# Reshaping a nanobody against an EthD domain protein

The starting design is a 119-residue nanobody (VHH) that has no reliable modelled position on its target, an EthD domain-containing protein from Roseobacteraceae.

Target: MTVSLQVFYPTENNTTFDHAYYDTKHIAIVDEHMTPHTESVQIVKGLAGGSDMPAGFHTVATMIFKDQAALDSALAAAGPALEDIPNFFSGQPQMLIGKVQE

Starting nanobody: QVQLVESGGGLVQPGGSLRLSCAASGFDIKYYDMYWVRQAPGKGPEWLSHMGAGSGSTKYTDSVKGRFTISRDNAKNTLYLQMNSLKPDDTAVYYCVAELLKGLEYYYWGQGTQVTVSS

Predicted complex (target, then binder):
Amino acid sequence: MTVSLQVFYPTENNTTFDHAYYDTKHIAIVDEHMTPHTESVQIVKGLAGGSDMPAGFHTVATMIFKDQAALDSALAAAGPALEDIPNFFSGQPQMLIGKVQE
Amino acid sequence: QVQLVESGGGLVQPGGSLRLSCAASGFDIKYYDMYWVRQAPGKGPEWLSHMGAGSGSTKYTDSVKGRFTISRDNAKNTLYLQMNSLKPDDTAVYYCVAELLKGLEYYYWGQGTQVTVSS
């Protein structure tokens, strides 16, 4: 069963997001520790929120895993990535573990 | 690759002591909130003790406070539960549990070890 982890970095409460740091230093940490367990990693940057609203998120990261064992392994390796979050994001990330629907 | 393997359970008389060990592999336990949880026959799980990620702050439920001590050895990647003044009501399967994603209550459970307190 294909599963996903999504990490959302909300703009709510005037948070700040250091894109240059994220795109270089944080991604390197993720690539070292988590990416080896994934089928794919996709990073999107917020452009708009619909109905002329601003984007609700600076960035959304989506990781796809072959199965739950791969997800568990990635989460077990996530410590360095999770500890790095305050270096680029001033708020609390939101997360979703999901089943990838056919 | 992620494993939590408990050991040190067994049969002990009331008033006795046991030390449970939980050997972790596939991850560093210092980055994760860790718990000891027990399940007695016919009862739901009881969350006994918590070791906080990083700092290693500790918390206990009232039923074991003062009798049980959670500790960890980061060099051995092992969590411990020292159990003193054991009572028949402490009879249960004891599990080591890691919260793999803080805030989502996404837990990885060990296999469990049986503790039996009986004459």

All structures and binding changes here come from computation, not experiment. Numbering is sequential along each chain, not by an antibody scheme. Each step mutates the parent, the best nanobody so far.

## Step 1

True or false: relative to the parent, is G26→N/L101→S/Y106→F predicted to favor binding? False; it is expected to disfavor it. CDR1 gains an amide, while CDR3 loses a hydrophobic side chain and a tyrosine hydroxyl. Neither design docks reliably, so contacts offer no explanation. The parent stays.

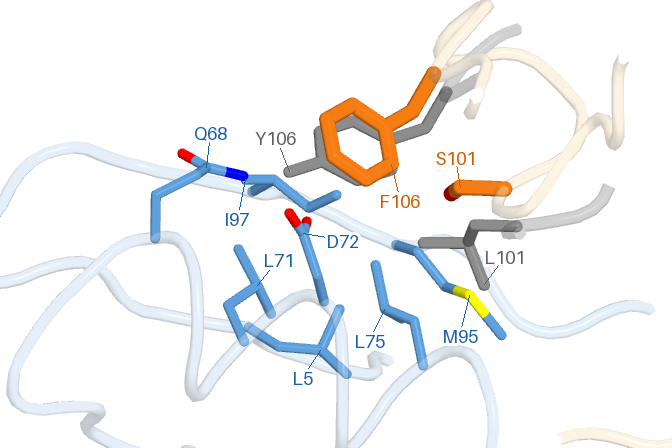
Y106→F and L101→S near target D72, L75 and I97, with old side chains gray, new ones orange and target residues blue. In every panel, a dashed line is a polar contact in that particular model; the text goes by what most predictions agree on, which may be fewer bonds.

## Step 2

How does Y106→D compare with the parent? It probably underperforms and is dropped. A short acid replaces a CDR3 aromatic ring, but with no dependable pose the cause is unclear.

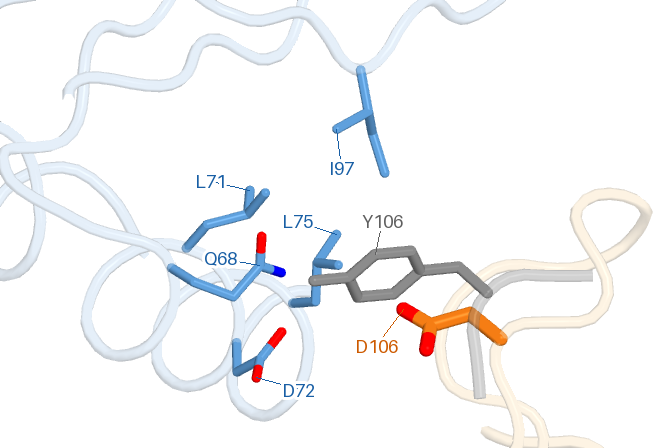
Y106→D near target Q68, D72 and L75.

## Step 3

Does Y106→R reduce predicted affinity? No, it leaves it about as is. A long, positive side chain fares better here than aspartate, but the nanobody still finds no definite site. Y106 stays.

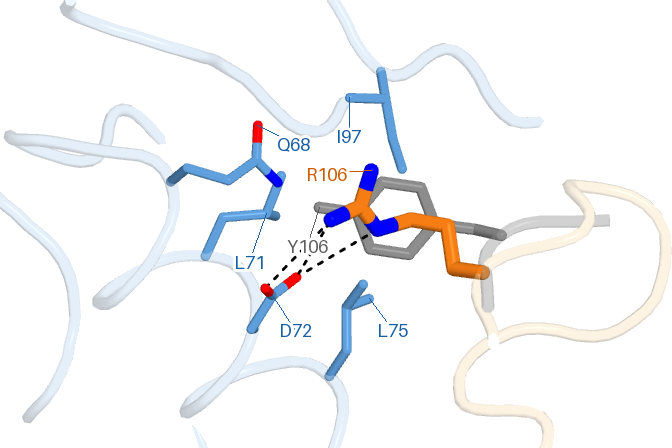
Y106→R near target Q68, D72 and L75.

## Step 4

True or false: is Y31→H/Y32→R/Y106→R expected to favor binding? False; it is predicted to weaken it and is discarded. The pose remains unresolved. Since Y106→R alone is neutral, suspicion falls on replacing the two CDR1 tyrosines with more polar residues.

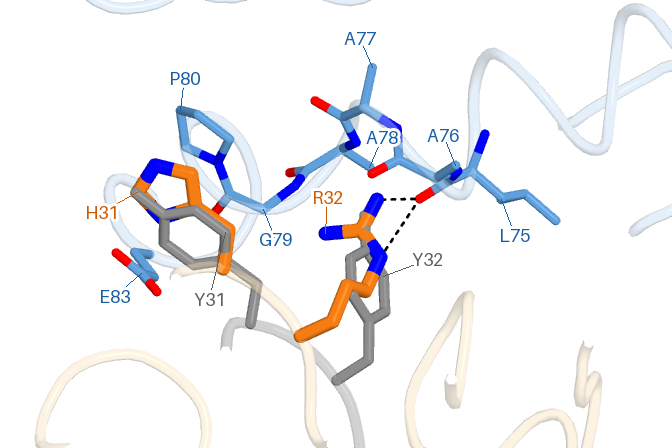
Y31→H and Y32→R near target L75, A76 and G79.

## Step 5

How does Y32→F compare with the parent? It probably outperforms it and becomes the new parent. The nanobody now settles into a credible pose, with F32 in CDR1 against A76 on a target helix. Only a hydroxyl is removed, which suggests that this small nonpolar patch prefers a ring with no polar tip to bury.

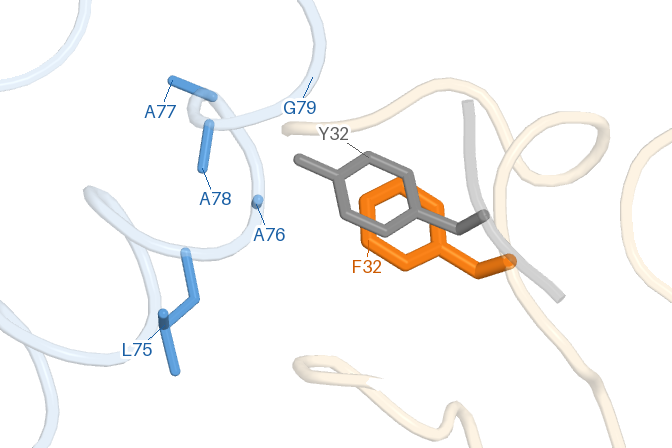
Y32→F near target L75, A76 and A77.

## Step 6

Does L101→M reduce predicted affinity? No, it raises it, and M101 is carried forward. In CDR3, leucine touches target L75, M95 and I97; methionine keeps the first two and trades I97 for L82. Its flexible, unbranched chain may fit better into this hydrophobic surface, where helix meets strand.

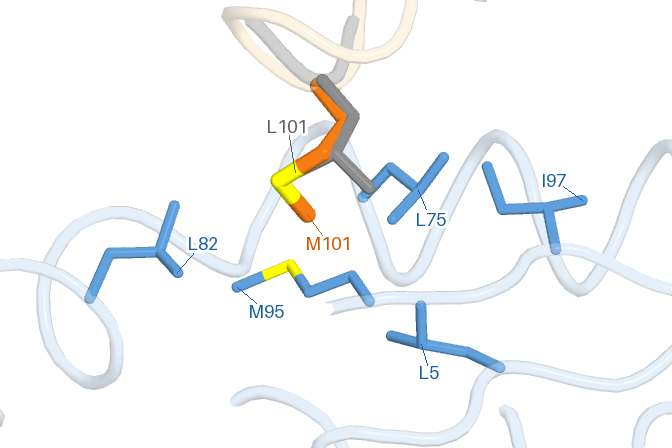
L101→M near target L75, L82, M95 and I97.

## Step 7

True or false: is G26→A/L100→E/Y106→F predicted to favor binding? False; modelled binding falls sharply, and the parent stays. The variant no longer docks reliably.

In the parent, G26 only grazes target A76, but CDR3's L100 rests on target D72 and L75. Y106 hydrogen-bonds to target Q68 and D72 and lies against those two, L75 and I97. Glutamate could repel D72, and phenylalanine has no hydroxyl for hydrogen bonding. Either could contribute, but neither is isolated.

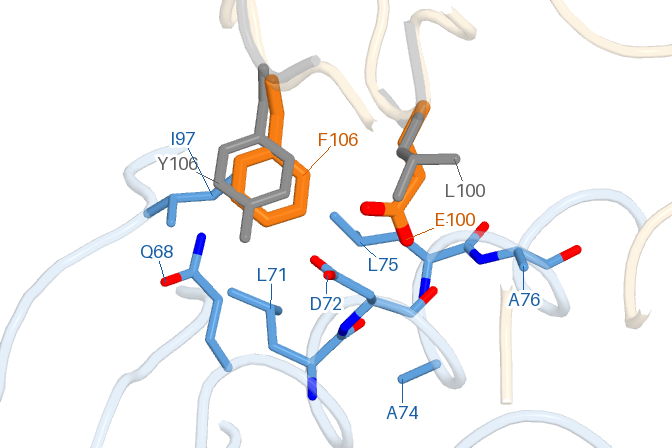
Y106→F and L100→E laid onto the parent's pose, near target Q68, D72 and L75.

## Step 8

How does L100→G/L104→H/Y106→R compare with the parent? It probably underperforms by a wide margin and is rejected. No stable placement survives these CDR3 changes. Glycine removes the side chain touching target D72 and L75, histidine brings polarity where L104 meets target M95 and I97, and arginine replaces the hydrogen-bonding ring. The neutrality of Y106→R in step 3 says little here, because that parent had no defined interface to lose.

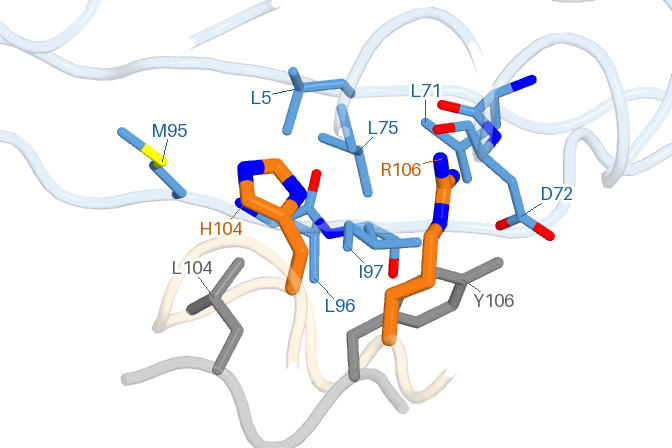
Y106→R and L104→H laid onto the parent's pose, near target D72, M95 and I97.

## Step 9

Does L104→P reduce predicted affinity? Yes, severely, so L104 stays. Leucine covers M95 and I97 on the target's strand, whereas the proline variant has no trustworthy pose. Proline offers less hydrophobic reach and restricts the backbone, so lost packing, a distorted CDR3 or both may be responsible.

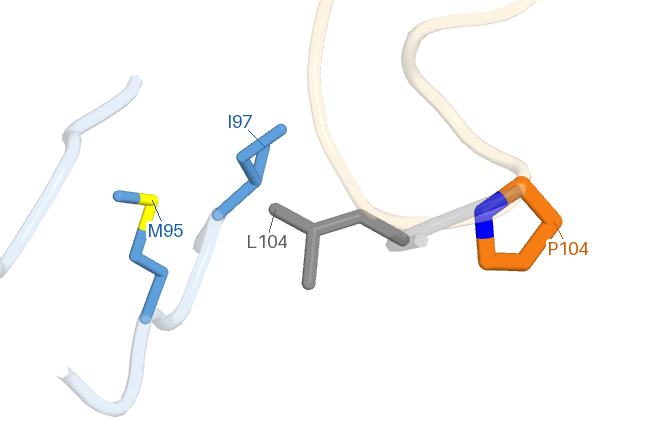
L104→P laid onto the parent's pose, near target M95 and I97.

## Step 10

True or false: is F32→W/L100→F/M101→I expected to favor binding? False; predicted binding weakens, and the parent stays.

Position 32 shifts from target A76 to L75. F100 keeps target L75 and adds A78, L82 and M95, but leaves D72. I101 holds target L82 and M95 while losing L75. Elsewhere, the nanobody's Y31 gains target G79, and its framework V2 loses D72. The larger rings may pull the binder away from D72 and A76, at a cost the new contacts do not repay.

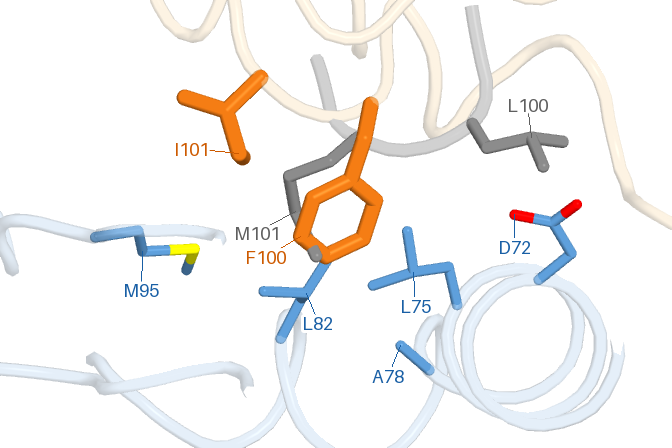
L100→F and M101→I near target D72, L75, L82 and M95.

## Step 11

How does G52→E/L100→W/M101→I compare with the parent? It probably outperforms it, and all three mutations are carried forward.

W100 keeps leucine's contacts with target D72 and L75, adds A76 and hydrogen-bonds to D72. Tryptophan suits such a spot, pairing a broad nonpolar face with an NH donor. I101 again retains target L82 and M95 but not L75. The nanobody's Y108 gains target D72, and its L104 loses M95. Position 52, in CDR2, makes no lasting contact before or after. W100 is a plausible source of the gain, though this step cannot separate the three.

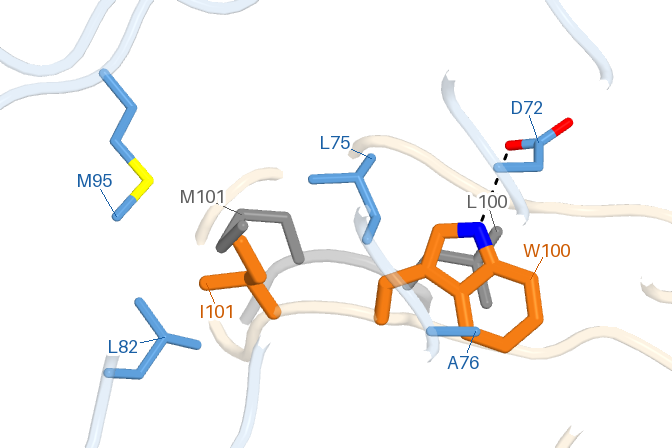
L100→W and M101→I near target D72, L75, A76 and L82.

## Step 12

Does I101→L/L104→Y/Y106→F reduce predicted affinity? Yes, greatly, and the parent stays. The docking becomes uncertain. In the parent, I101 touches target L82 and M95, L104 touches I97, and Y106 hydrogen-bonds to Q68 and D72 while also meeting L71, L75 and I97. Conservative-looking swaps may add up through altered branching, extra bulk and a missing hydroxyl, but the blame cannot be divided.

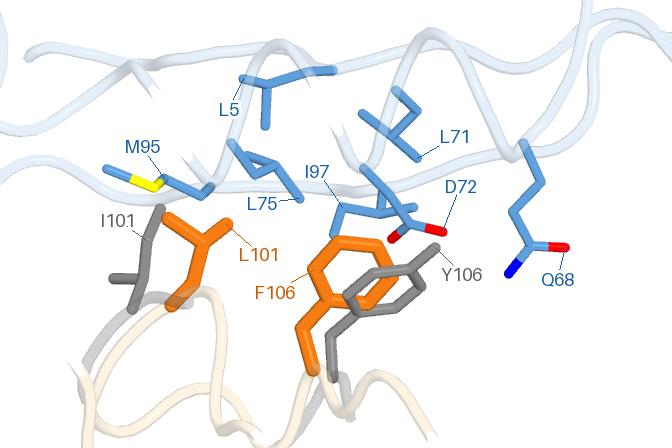
Y106→F and I101→L laid onto the parent's pose, near target Q68, D72 and M95.

## Step 13

True or false: is S57→T/K102→P/E105→G predicted to favor binding? False; modelled binding is essentially unaffected, so the parent stays. Position 57 in CDR2 and positions 102 and 105 in CDR3 have no persistent target contact in either design, which probably explains the tolerance. L104 regains target M95 without evident benefit.

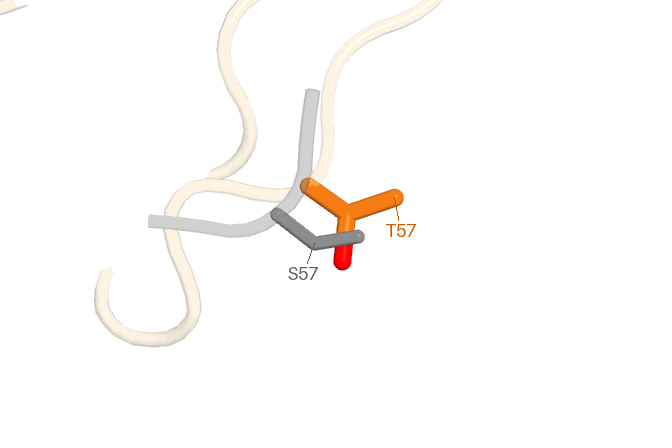
S57→T, with no target residue close enough to draw.

## Step 14

How does F32→Y/G54→K/W100→L compare with the parent? It probably underperforms heavily and is set aside. The variant cannot be placed with confidence. The hydroxyl returns at position 32, where phenylalanine meets target A76, and position 100 loses the indole that lies on target D72, L75 and A76. G54 in CDR2 makes no regular contact, though lysine could alter its loop.

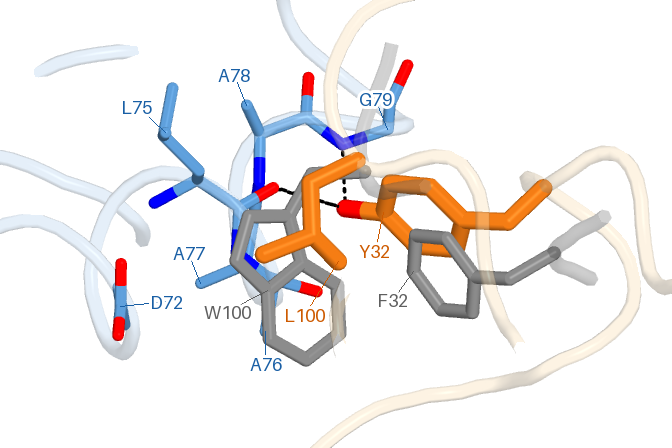
F32→Y and W100→L near target D72, L75 and A76.

## Step 15

Does W100→L reduce predicted affinity? Yes, so W100 stays. Leucine still touches target D72 and L75 but loses A76 and the hydrogen bond to D72. Around it, I101 trades target M95 for L75, L104 gains M95, and V2 loses D72.

This isolates tryptophan's advantage, plausibly its breadth and its donor. The pose survives, so the larger loss in step 14 likely also involves F32→Y or G54→K.

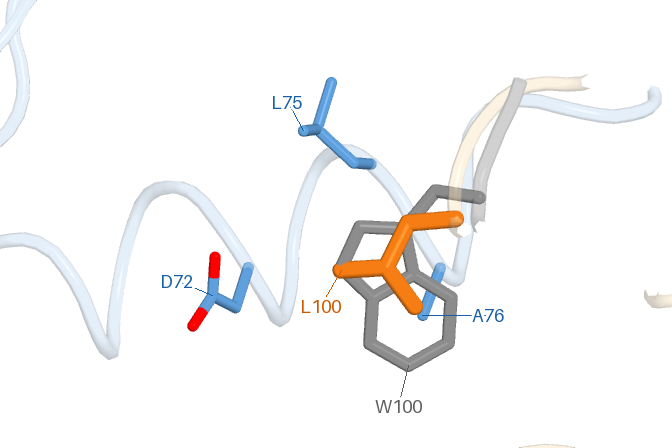
W100→L near target D72, L75 and A76.

## Step 16

True or false: is F27→Y/I101→K/Y108→D expected to favor binding? False; predicted binding drops steeply, and the parent stays. No convincing pose remains. F27 in CDR1 only brushes target A76, whereas I101 sits on target L82 and M95, and Y108 in CDR3 on D72. Lysine would put a charge on a hydrophobic patch and aspartate would face another acid. Both are plausible causes, neither tested alone.

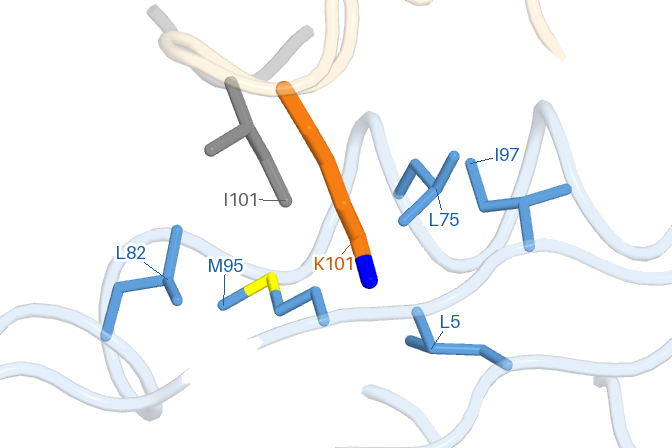
I101→K laid onto the parent's pose, near target L75, L82 and M95.

## Step 17

How does K102→P compare with the parent? It probably matches it, and K102 stays. Neither residue holds a contact with the target. Proline is thus tolerated at this CDR3 position, unlike at 104, where it replaces an interface side chain.

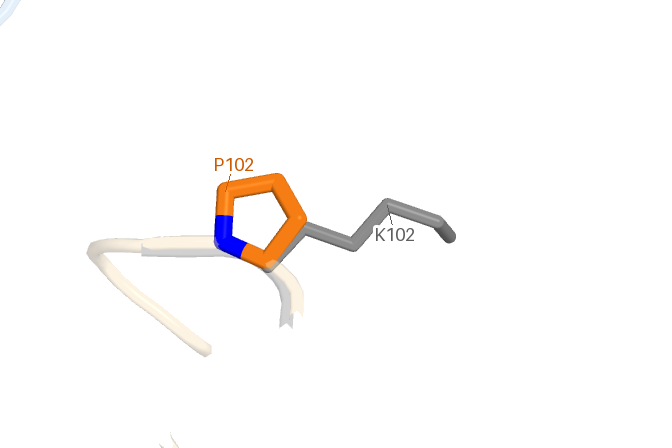
K102→P, with no target residue close enough to draw.

## What this target wants

The best design comes from step 11 and differs from the start by Y32→F/G52→E/L100→W/L101→I. It has a confidently modelled interface and is predicted to bind far better than the start.

Final nanobody: QVQLVESGGGLVQPGGSLRLSCAASGFDIKYFDMYWVRQAPGKGPEWLSHMEAGSGSTKYTDSVKGRFTISRDNAKNTLYLQMNSLKPDDTAVYYCVAEWIKGLEYYYWGQGTQVTVSS

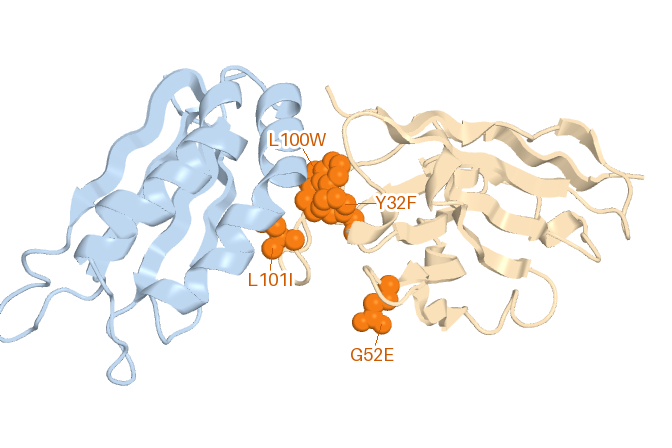
The final complex, with the target pale blue, the nanobody pale orange and side chains that differ from the start as orange spheres.

The predictions favor a binder that covers the target's helical L71, L75, A76 and L82 and strand residues M95 and I97, while hydrogen-bonding to Q68 and D72. CDR3 does most of this. Position 100 favors tryptophan, which both packs and bonds to D72. Position 101 suits a nonpolar chain reaching L82 and M95, such as methionine or isoleucine, and 104 suits leucine against I97. Y106 supplies a ring and hydrogen bonds, although it is never replaced alone in a docked parent. The nanobody's V2 and Y108 flank target D72, and in CDR1, position 32 prefers phenylalanine to tyrosine against A76.

The predictions argue against proline at 104 and a return to leucine at 100. Less directly, from combined mutations, they discourage acids facing D72, charges on the hydrophobic patch and removal of the Y106 hydroxyl. Nanobody positions 57, 102 and 105 tolerate the changes tried but offer no predicted gain.